# Designing an antibody Fv against a SAP domain-containing protein

The target is a SAP domain-containing protein from unclassified Candidatus Nanohaloarchaea: MSLERIKELQQKLDIDDVGQKRYLMYRIFEEVLEEIHEEVPEPENRVKKLQEGNGYPYKLAQDFLTESSTMKKREKLDKMIDYLE

The starting Fv, numbered sequentially along each chain, is: VH: DVQLQESGPSLVKPSQTLSLTCSVTGDVDEVRFWSWIRKFPGNRLEYMGFVSYKGNTFYNPSLKSRISITRDTSKNQYYLDLNSVTTEDTATYYCANRRLDYWGQGTLVTVSA VL: DIVLTQSPATLSVTPGNSVSLSCRASQSVQAFLHWYQQKSHESPRLLIKYANFLMSGIPSRFSGSGSGTDFTLSINSVETEDFGMYFCQQASTWLLTFGGGTKLEIK

Co-folded model of the target and the binder:
């Protein structure tokens, strides 16, 4: 259900408009992190884990955030989505 | 297009529990995380926390165990309970989605003896 | 907590002139900085997401720039309906935080 919505947004990334693509990548990034957060069973520690960015897939999230190449950012975002599958 | 509307008392006495309801209408499936935010006199905004579509919660540590955010998905209603209020909890309370794209109109709650 | 410092606190401007509002974060929020307008007796209105993306229905005289810790909201040729409060908000953490606001008022 949520993964289906994320995959639908992912397919829209094949657009030419740079601004819309950037917006959509950040929106997908946030939605993926929300779903990962919902899978973690310790709610009191969720904020800390996301802020620290120390574990897989949080390492992928940091790699996405620091990547300057649009193509490589897309590849990292795709790997984050694969983690939910 | 989503509409959120806060409801509840406008006056609460110190030490009581402040209880508010957020009613959601329109395209309710667009909102999967429900947040409460408050604005103090002097224009300071504070994020209070959220409840998710799975019932998971996040609360602002400054509110600790005083806060409870719950939901009734059959009614599309979401609730804020803030325990042991003081005059410092006087604020305009808003409900919103987690990403803060949609906001209610706000309801002023005064805490006074 | 991530602290957002907005400056100036009040900005007086004659309609037709351009202004810039500053938001500085205590640590990097990457691109997760958003701008809101709030007029008297209204709820906040989202203007810009992810530092520079103008939301649908917002006039093109609004623009945003910056990344990391230093962000700017610009209004080209201020109109009378633009007066009110402006807040920045970060979303790099679950604990969302807001700047103290800039009041845009008529000179």
């Amino acid at each position: 259900m949520s993964l289906e919505r994320i995959k639908e947004l992912q397919q829209k990334l094949d657009i030419d408009d740079v601004g819309q693509k950037r917006y959509l990548m950040y929106r997908i990034f946030e939605e993926v992190l929300e779903e990962i957060h919902e899978e973690v069973p310790e709610p009191e520690n969720r904020v800390k884990k996301l802020q620290e960015g120390n574990g897989y897939p949080y390492k992928l999230a940091q790699d996405f955030l620091t990547e300057s190449s649009t193509m490589k950012k897309r590849e990292k975002l795709d790997k984050m989505i694969d983690y939910l599958e | 297009d989503v509409q959120l509307q806060e409801s509840g008392p406008s006056l609460v006495k110190p030490s009581q529990t402040l209880s508010l309801t957020c009613s959601v209408t329109g395209d309710v499936d667009e909102v999967r995380f429900w947040s409460w935010i408050r604005k103090f006199p002097g224009n300071r905004l504070e994020y209070m926390g959220f409840v998710s579509y799975k019932g998971n919660t996040f609360y602002n540590p400054s509110l600790k165990s005083r806060i409870s955010i719950t939901r009734d998905t059959s009614k599309n209603q979401y609730y804020l309970d803030l325990n042991s209020v003081t005059t410092e909890d006087t604020a305009t309370y808003y409900c919103a989605n987690r990403r803060l794209d949609y906001w209610g109109q706000g309801t002023l709650v005064t805490v006074s003896a | 907590d991530i602290v957002l410092t907005q400056s100036p606190a009040t900005l007086s401007v004659t309609p037709g002139n351009s202004v810039s509002l500053s938001c500085r974060a205590s640590q990097s929020v990457q691109a997760f900085l958003h701008w809101y307008q709030q007029k008297s007796h209204e709820s906040p209105r989202l203007l810009i997401k992810y530092a520079n993306f103008l939301m649908s229905g917002i006039p093109s005289r609004f623009s945003g720039s910056g990344s990391g810790t230093d962000f700017t909201l610009s209004i080209n040729s201020v109109e009378t309906e633009d007066f009110g409060m402006y807040f920045c908000q970060q979303a790099s953490t679950w604990l969302l935080t807001f700047g103290g606001g800039t009041k845009l008022e008529i000179k």

All structures and changes in binding described here are computed, not measured.

## Trial 1: heavy Phe33→Leu and Phe58→Ile, light Phe32→Glu and Phe53→Ile

Problem: Is binding worse or better with these substitutions?

Solution: Far worse, in the prediction. Light Phe32 originally lies against target Tyr26, Phe29, Glu30 and Leu65, a patch probably unsuited to glutamate. The variant cannot be placed reliably, so the cause remains open. The starting design stays the template.

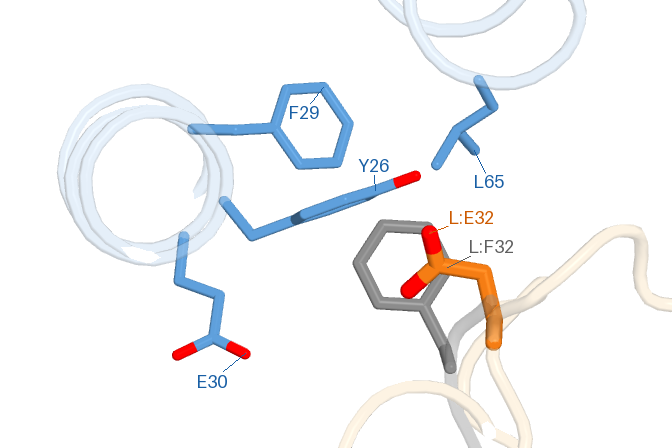
Light Phe32→Glu beside target Tyr26, Phe29, Glu30 and Leu65, with the old side chain gray, the new orange and the target blue. The close-ups each come from a single predicted structure, whose polar contacts are dashed; the text counts only contacts that most of the models share.

## Trial 2: heavy Tyr53→Leu, light Tyr50→Phe

Problem: Should we worry that this pair might wreck binding?

Solution: Yes, binding is predicted to worsen greatly. Heavy Tyr53 loses its hydrogen bond to target Glu35, and light Tyr50 its bond to target Glu30. Neither replacement has a hydroxyl to offer these carboxylates, which may explain the loss.

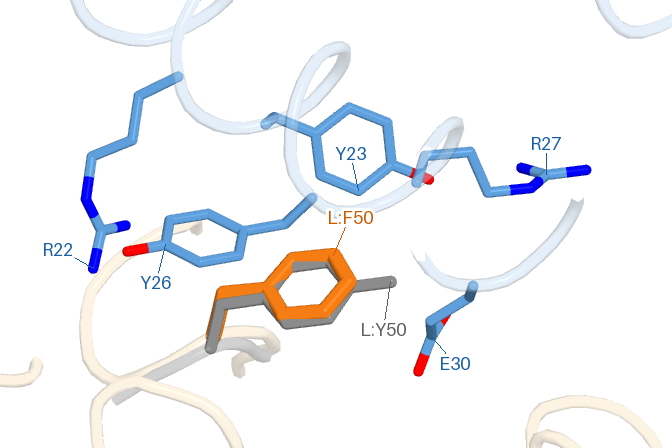
Light Tyr50→Phe beside target Tyr23, Tyr26 and Glu30.

## Trial 3: light Ser28→Thr and Phe32→Leu

Problem: How does this variant bind compared with the template?

Solution: It is predicted to bind more tightly, and becomes the template. Light Leu32 keeps target Tyr26 and Leu65 but releases Phe29 and Glu30. Its smaller size may help light Lys49 form a new salt bridge with target Glu30. Light position 28 makes no lasting contact either way.

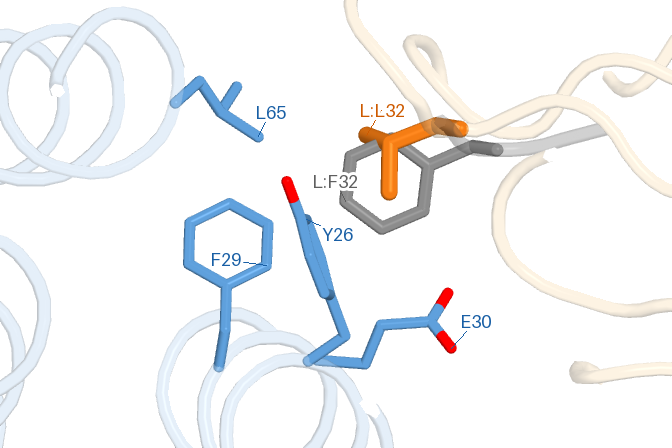
Light Phe32→Leu beside target Tyr26, Phe29, Glu30 and Leu65.

## Trial 4: heavy Arg98→Gly, light Trp94→Phe

Problem: Does this pair make binding worse or better?

Solution: Worse, as modelled. Glycine gives up the salt bridges from heavy Arg98 to target Glu30 and Glu34, a plausible cost. Light Phe94 keeps target His37 but trades Glu34 and Leu50 for Arg46 and Val47.

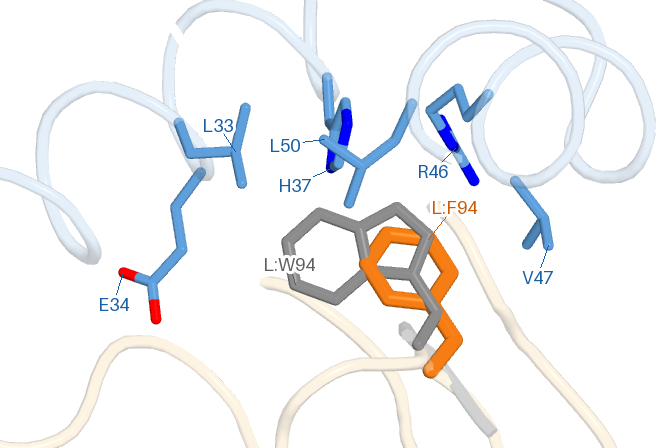
Light Trp94→Phe beside target His37, Arg46, Val47 and Leu50.

## Trial 5: heavy Ser52→Tyr and Asn56→Pro

Problem: Is there reason to fear for binding here?

Solution: Yes, a large loss is predicted. Both original residues hydrogen-bond to target Glu38. Tyrosine merely rests against it, and proline, which has no donor, loses contact. The carboxylate probably misses those bonds, despite a new salt bridge from heavy Lys54.

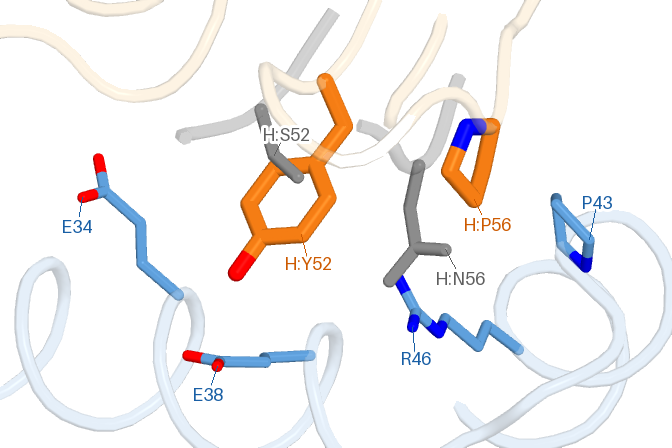
Heavy Ser52→Tyr and Asn56→Pro beside target Glu38 and Arg46.

## Trial 6: heavy Phe58→Tyr and Arg98→His

Problem: How does binding compare with the template's?

Solution: It is computed to be weaker. Histidine, shorter than arginine and mostly neutral, only grazes target Glu34, and the salt bridges to Glu30 and Glu34 vanish. Heavy position 58 also loses target Val47, so either substitution could be responsible.

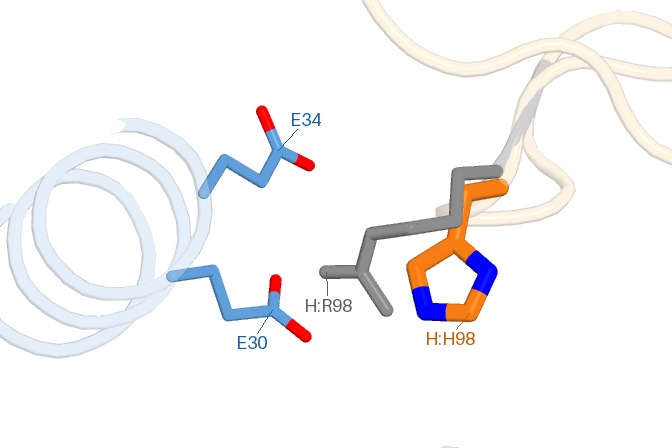
Heavy Arg98→His beside target Glu30 and Glu34.

## Trial 7: heavy Ser52→Phe and Tyr53→Trp

Problem: Is binding worse or better with larger side chains here?

Solution: Far worse, by prediction. The substituted positions lose their hydrogen bonds to target Glu38 and Glu35, and heavy Asn56 also lets go of Glu38. Bulky rings seem a poor exchange for well-placed donors.

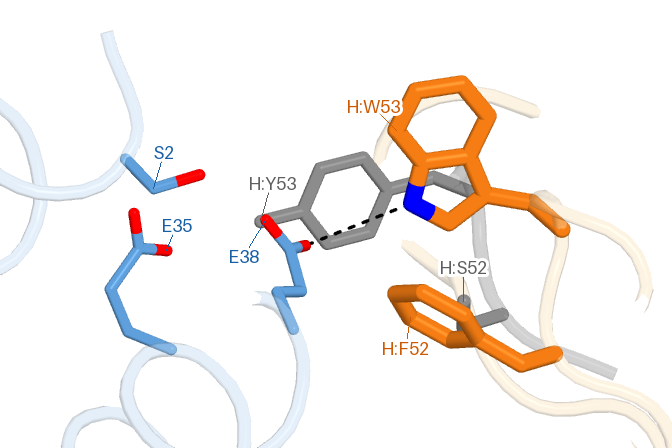
Heavy Ser52→Phe and Tyr53→Trp beside target Glu35 and Glu38.

## Trial 8: light Leu32→Ile and Trp94→Met

Problem: Should these substitutions concern us?

Solution: Yes, binding is predicted to worsen. Light Ile32 keeps leucine's partners, while light Met94 trades target Glu34 and Leu50 for Arg46 and Val47. Target Glu30 loses its salt bridges to heavy Arg98 and light Lys49, so the cost may be partly indirect.

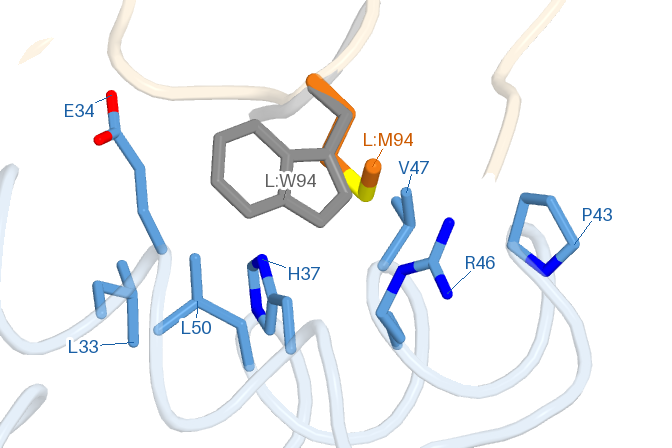
Light Trp94→Met beside target His37, Arg46, Val47 and Leu50.

## Trial 9: heavy Asp29→Ser, light Gln30→Phe, Thr93→Gly and Trp94→Asp

Problem: How does this combination fare against the template?

Solution: It is expected to bind more tightly, and is carried forward. Where glutamine meets only target Leu65, light Phe30 covers Leu50, Gln51, Leu65 and Thr66. Light Asp94 replaces tryptophan's packing with a salt bridge to target Arg46. These gains plausibly outweigh the salt bridges lost by heavy Arg98 and light Lys49. Heavy Ser29 and light Gly93 make little or no contact.

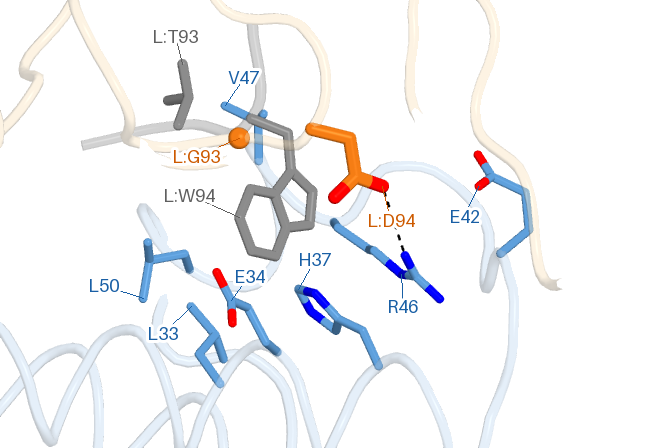
Light Trp94→Asp and Thr93→Gly beside target His37, Arg46 and Val47.

## Trial 10: light Phe30→Pro and Leu32→Trp

Problem: Do these substitutions weaken or strengthen binding?

Solution: They weaken predicted binding greatly. Proline abandons phenylalanine's broad patch for target Gln62, while tryptophan leaves target Tyr26 and reaches Phe29, Leu33 and Ala61. The binder shifts, perhaps to accommodate the larger ring.

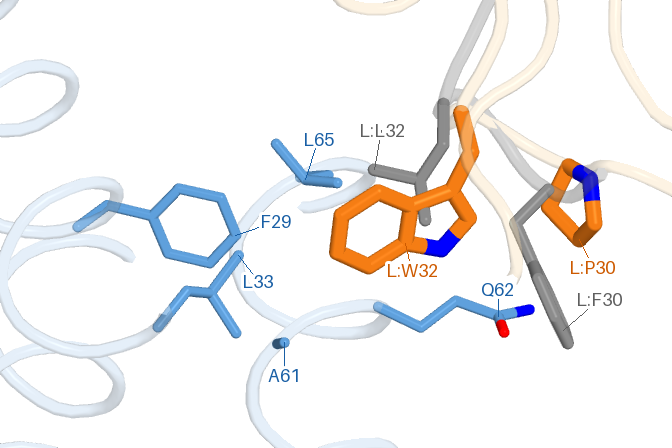
Light Phe30→Pro and Leu32→Trp beside target Phe29, Gln62 and Leu65, with the old binder laid onto the new pose.

## Trial 11: heavy Tyr53→Val, light Asn52→Arg

Problem: Might this pair damage binding?

Solution: Yes, modelled binding weakens. Valine cannot make tyrosine's hydrogen bonds to target Ser2 and Glu35. Light Arg52 loses asparagine's bond to target Arg22, whose like charge may keep it away.

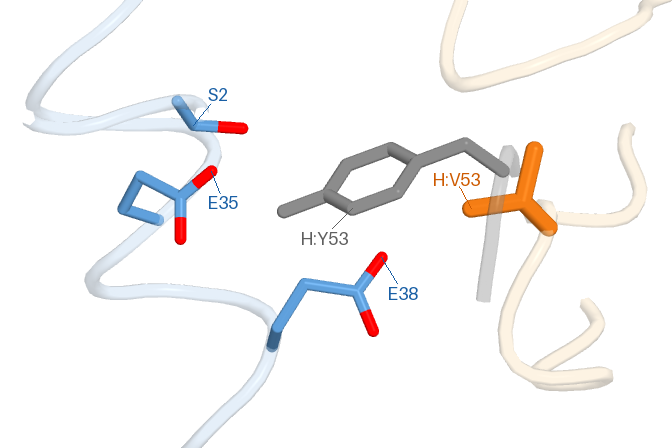
Heavy Tyr53→Val beside target Ser2, Glu35 and Glu38.

## Trial 12: heavy Arg98→Glu, light Asp94→Glu

Problem: How tightly does this variant bind relative to the template?

Solution: Far more weakly, as computed. Heavy Glu98 puts a negative charge near target Glu34, probably repelling it. Light Glu94 touches target Pro43 and loses the Arg46 salt bridge, suggesting that length matters as well as charge.

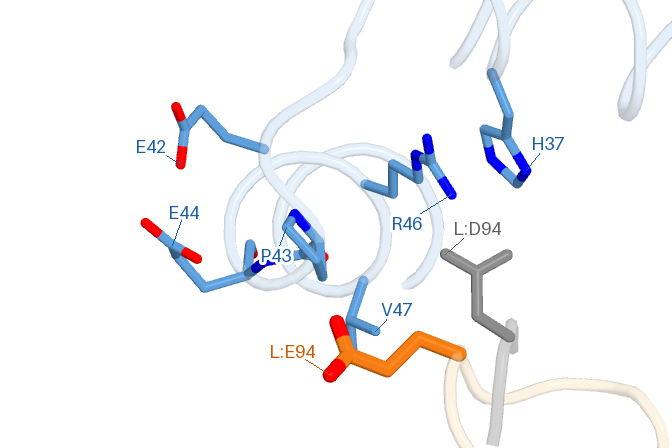
Light Asp94→Glu beside target Pro43 and Arg46.

## Trial 13: heavy Phe33→His, light Ser92→Ile

Problem: Is binding worse or better with this pair?

Solution: Better, in the prediction, and the template takes both. Light Ser92 only brushes target Val47 and Leu50, whereas isoleucine settles against both and Gln51. Covering this largely nonpolar patch may supply the gain, though heavy His33, which eases away from target Glu34 and Glu38, could contribute.

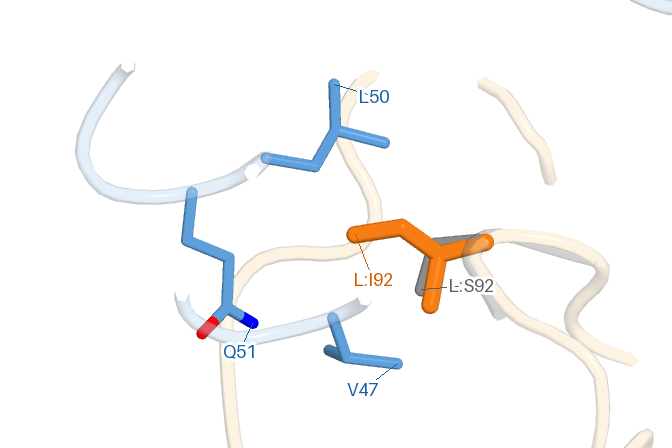
Light Ser92→Ile beside target Val47, Leu50 and Gln51.

## Trial 14: heavy Ser52→Gly, Tyr53→Asp and Arg99→Tyr, light Tyr50→Thr

Problem: Should we be uneasy about this combination?

Solution: Yes, binding is expected to weaken. Heavy positions 52 and 53 lose their hydrogen bonds, and heavy Tyr99 exchanges a salt bridge with target Glu34 for a hydrogen bond to Glu31. Of tyrosine's partners, light Thr50 retains only target Tyr26. Any of these losses could matter.

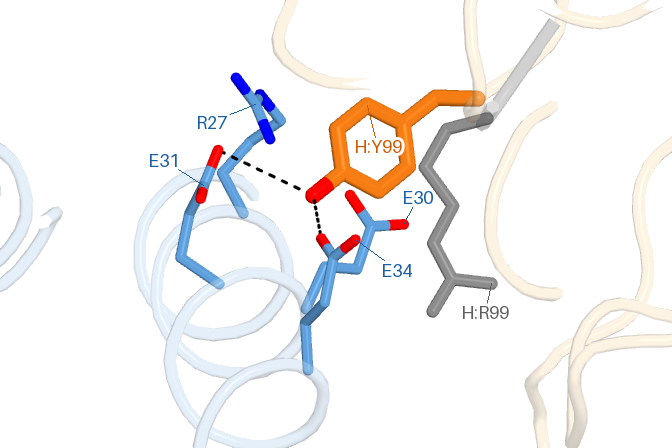
Heavy Arg99→Tyr beside target Glu30, Glu31 and Glu34.

## Trial 15: heavy Ser52→Lys, light Tyr50→Trp

Problem: Where does this variant stand against the template?

Solution: Its predicted binding is far weaker. Lysine forms a salt bridge with target Glu38, and tryptophan reaches target Phe29, Leu33 and Leu65. However, the binder shifts, separating heavy Glu30 from target Arg5 and heavy Tyr53 from target Glu35. The new contacts apparently cannot repay that disruption.

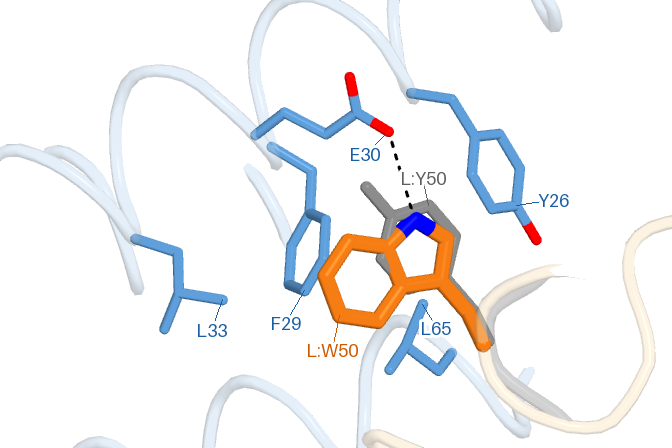
Light Tyr50→Trp beside target Tyr26, Phe29 and Glu30, with the old binder laid onto the new pose.

## Trial 16: light Phe53→Tyr and Gly93→Pro

Problem: Does binding get worse or better?

Solution: Neither; predicted binding is about the same, and the template stays. Tyrosine keeps phenylalanine's contacts with target Gly19, Gln20 and Tyr23. Proline gains target Leu33 and His37, perhaps offset by losses such as heavy Glu30's salt bridge to target Arg5.

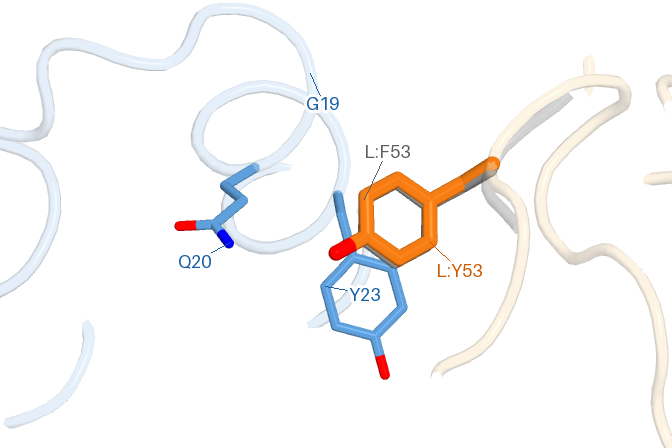
Light Phe53→Tyr beside target Gly19, Gln20 and Tyr23.

## Trial 17: heavy His33→Phe and Tyr53→Lys, light Thr28→Ser and Phe30→Gln

Problem: Need we worry about these substitutions?

Solution: Yes, predicted binding falls sharply. Light Gln30 keeps only target Leu65, and light Ser28 loses target Gln51. Heavy Phe33 regains target Glu34 and Glu38, but heavy Lys53 finds no stable partner, suggesting that positive charge cannot replace tyrosine's fit.

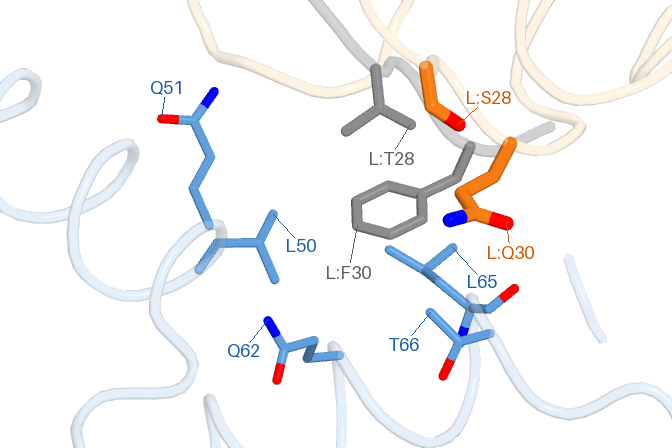
Light Phe30→Gln and Thr28→Ser beside target Leu50, Gln51 and Leu65.

## Trial 18: light Phe30→Tyr and Asn52→Met

Problem: How does this variant's binding compare with the template's?

Solution: It is modelled as weaker. Light Tyr30 loses target Leu50 and Gln62, perhaps because its hydroxyl displaces the ring. Methionine also forfeits asparagine's hydrogen bond to target Arg22.

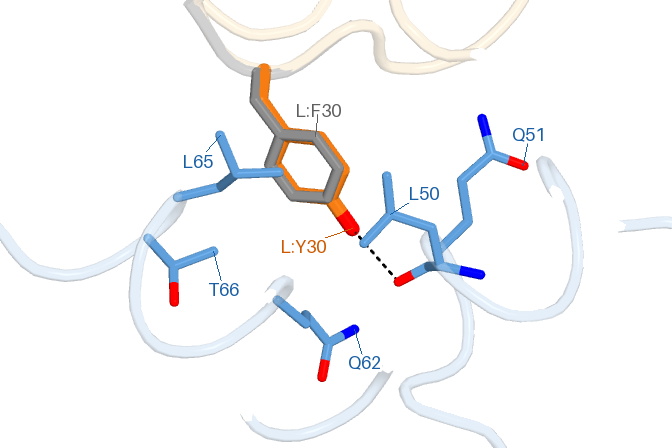
Light Phe30→Tyr beside target Leu50, Gln62 and Leu65.

## What the target wants from a binder

The best design comes from trial 13, includes the substitutions of trials 3 and 9, and is predicted to bind far better than the start: VH: DVQLQESGPSLVKPSQTLSLTCSVTGDVSEVRHWSWIRKFPGNRLEYMGFVSYKGNTFYNPSLKSRISITRDTSKNQYYLDLNSVTTEDTATYYCANRRLDYWGQGTLVTVSA VL: DIVLTQSPATLSVTPGNSVSLSCRASQTVFALLHWYQQKSHESPRLLIKYANFLMSGIPSRFSGSGSGTDFTLSINSVETEDFGMYFCQQAIGDLLTFGGGTKLEIK

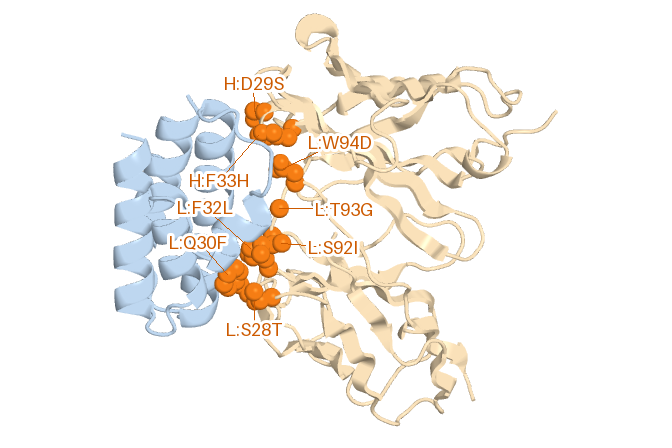
The final complex, with the target pale blue, the binder pale orange and side chains that differ from the start as orange spheres.

Because substitutions always come in groups, preferences at single positions are inferences. On the heavy chain, the predictions favor hydrogen-bond donors at Ser52, Tyr53 and Asn56 for target Glu35 and Glu38, and arginines at 98 and 99 near target Glu34.

On the light chain, they favor hydrophobic Phe30, Leu32 and Ile92 across target Tyr26, Val47, Leu50 and Leu65, and an aromatic ring at 53 against target Tyr23. Light Tyr50, Asn52 and Asp94 supply polar partners for target Glu30, Arg22 and Arg46, respectively.

The predictions disfavor bulk at heavy 52, replacing heavy Tyr53, an acid at heavy 98, tryptophan at light 32 or 50, and lengthening light Asp94 to glutamate.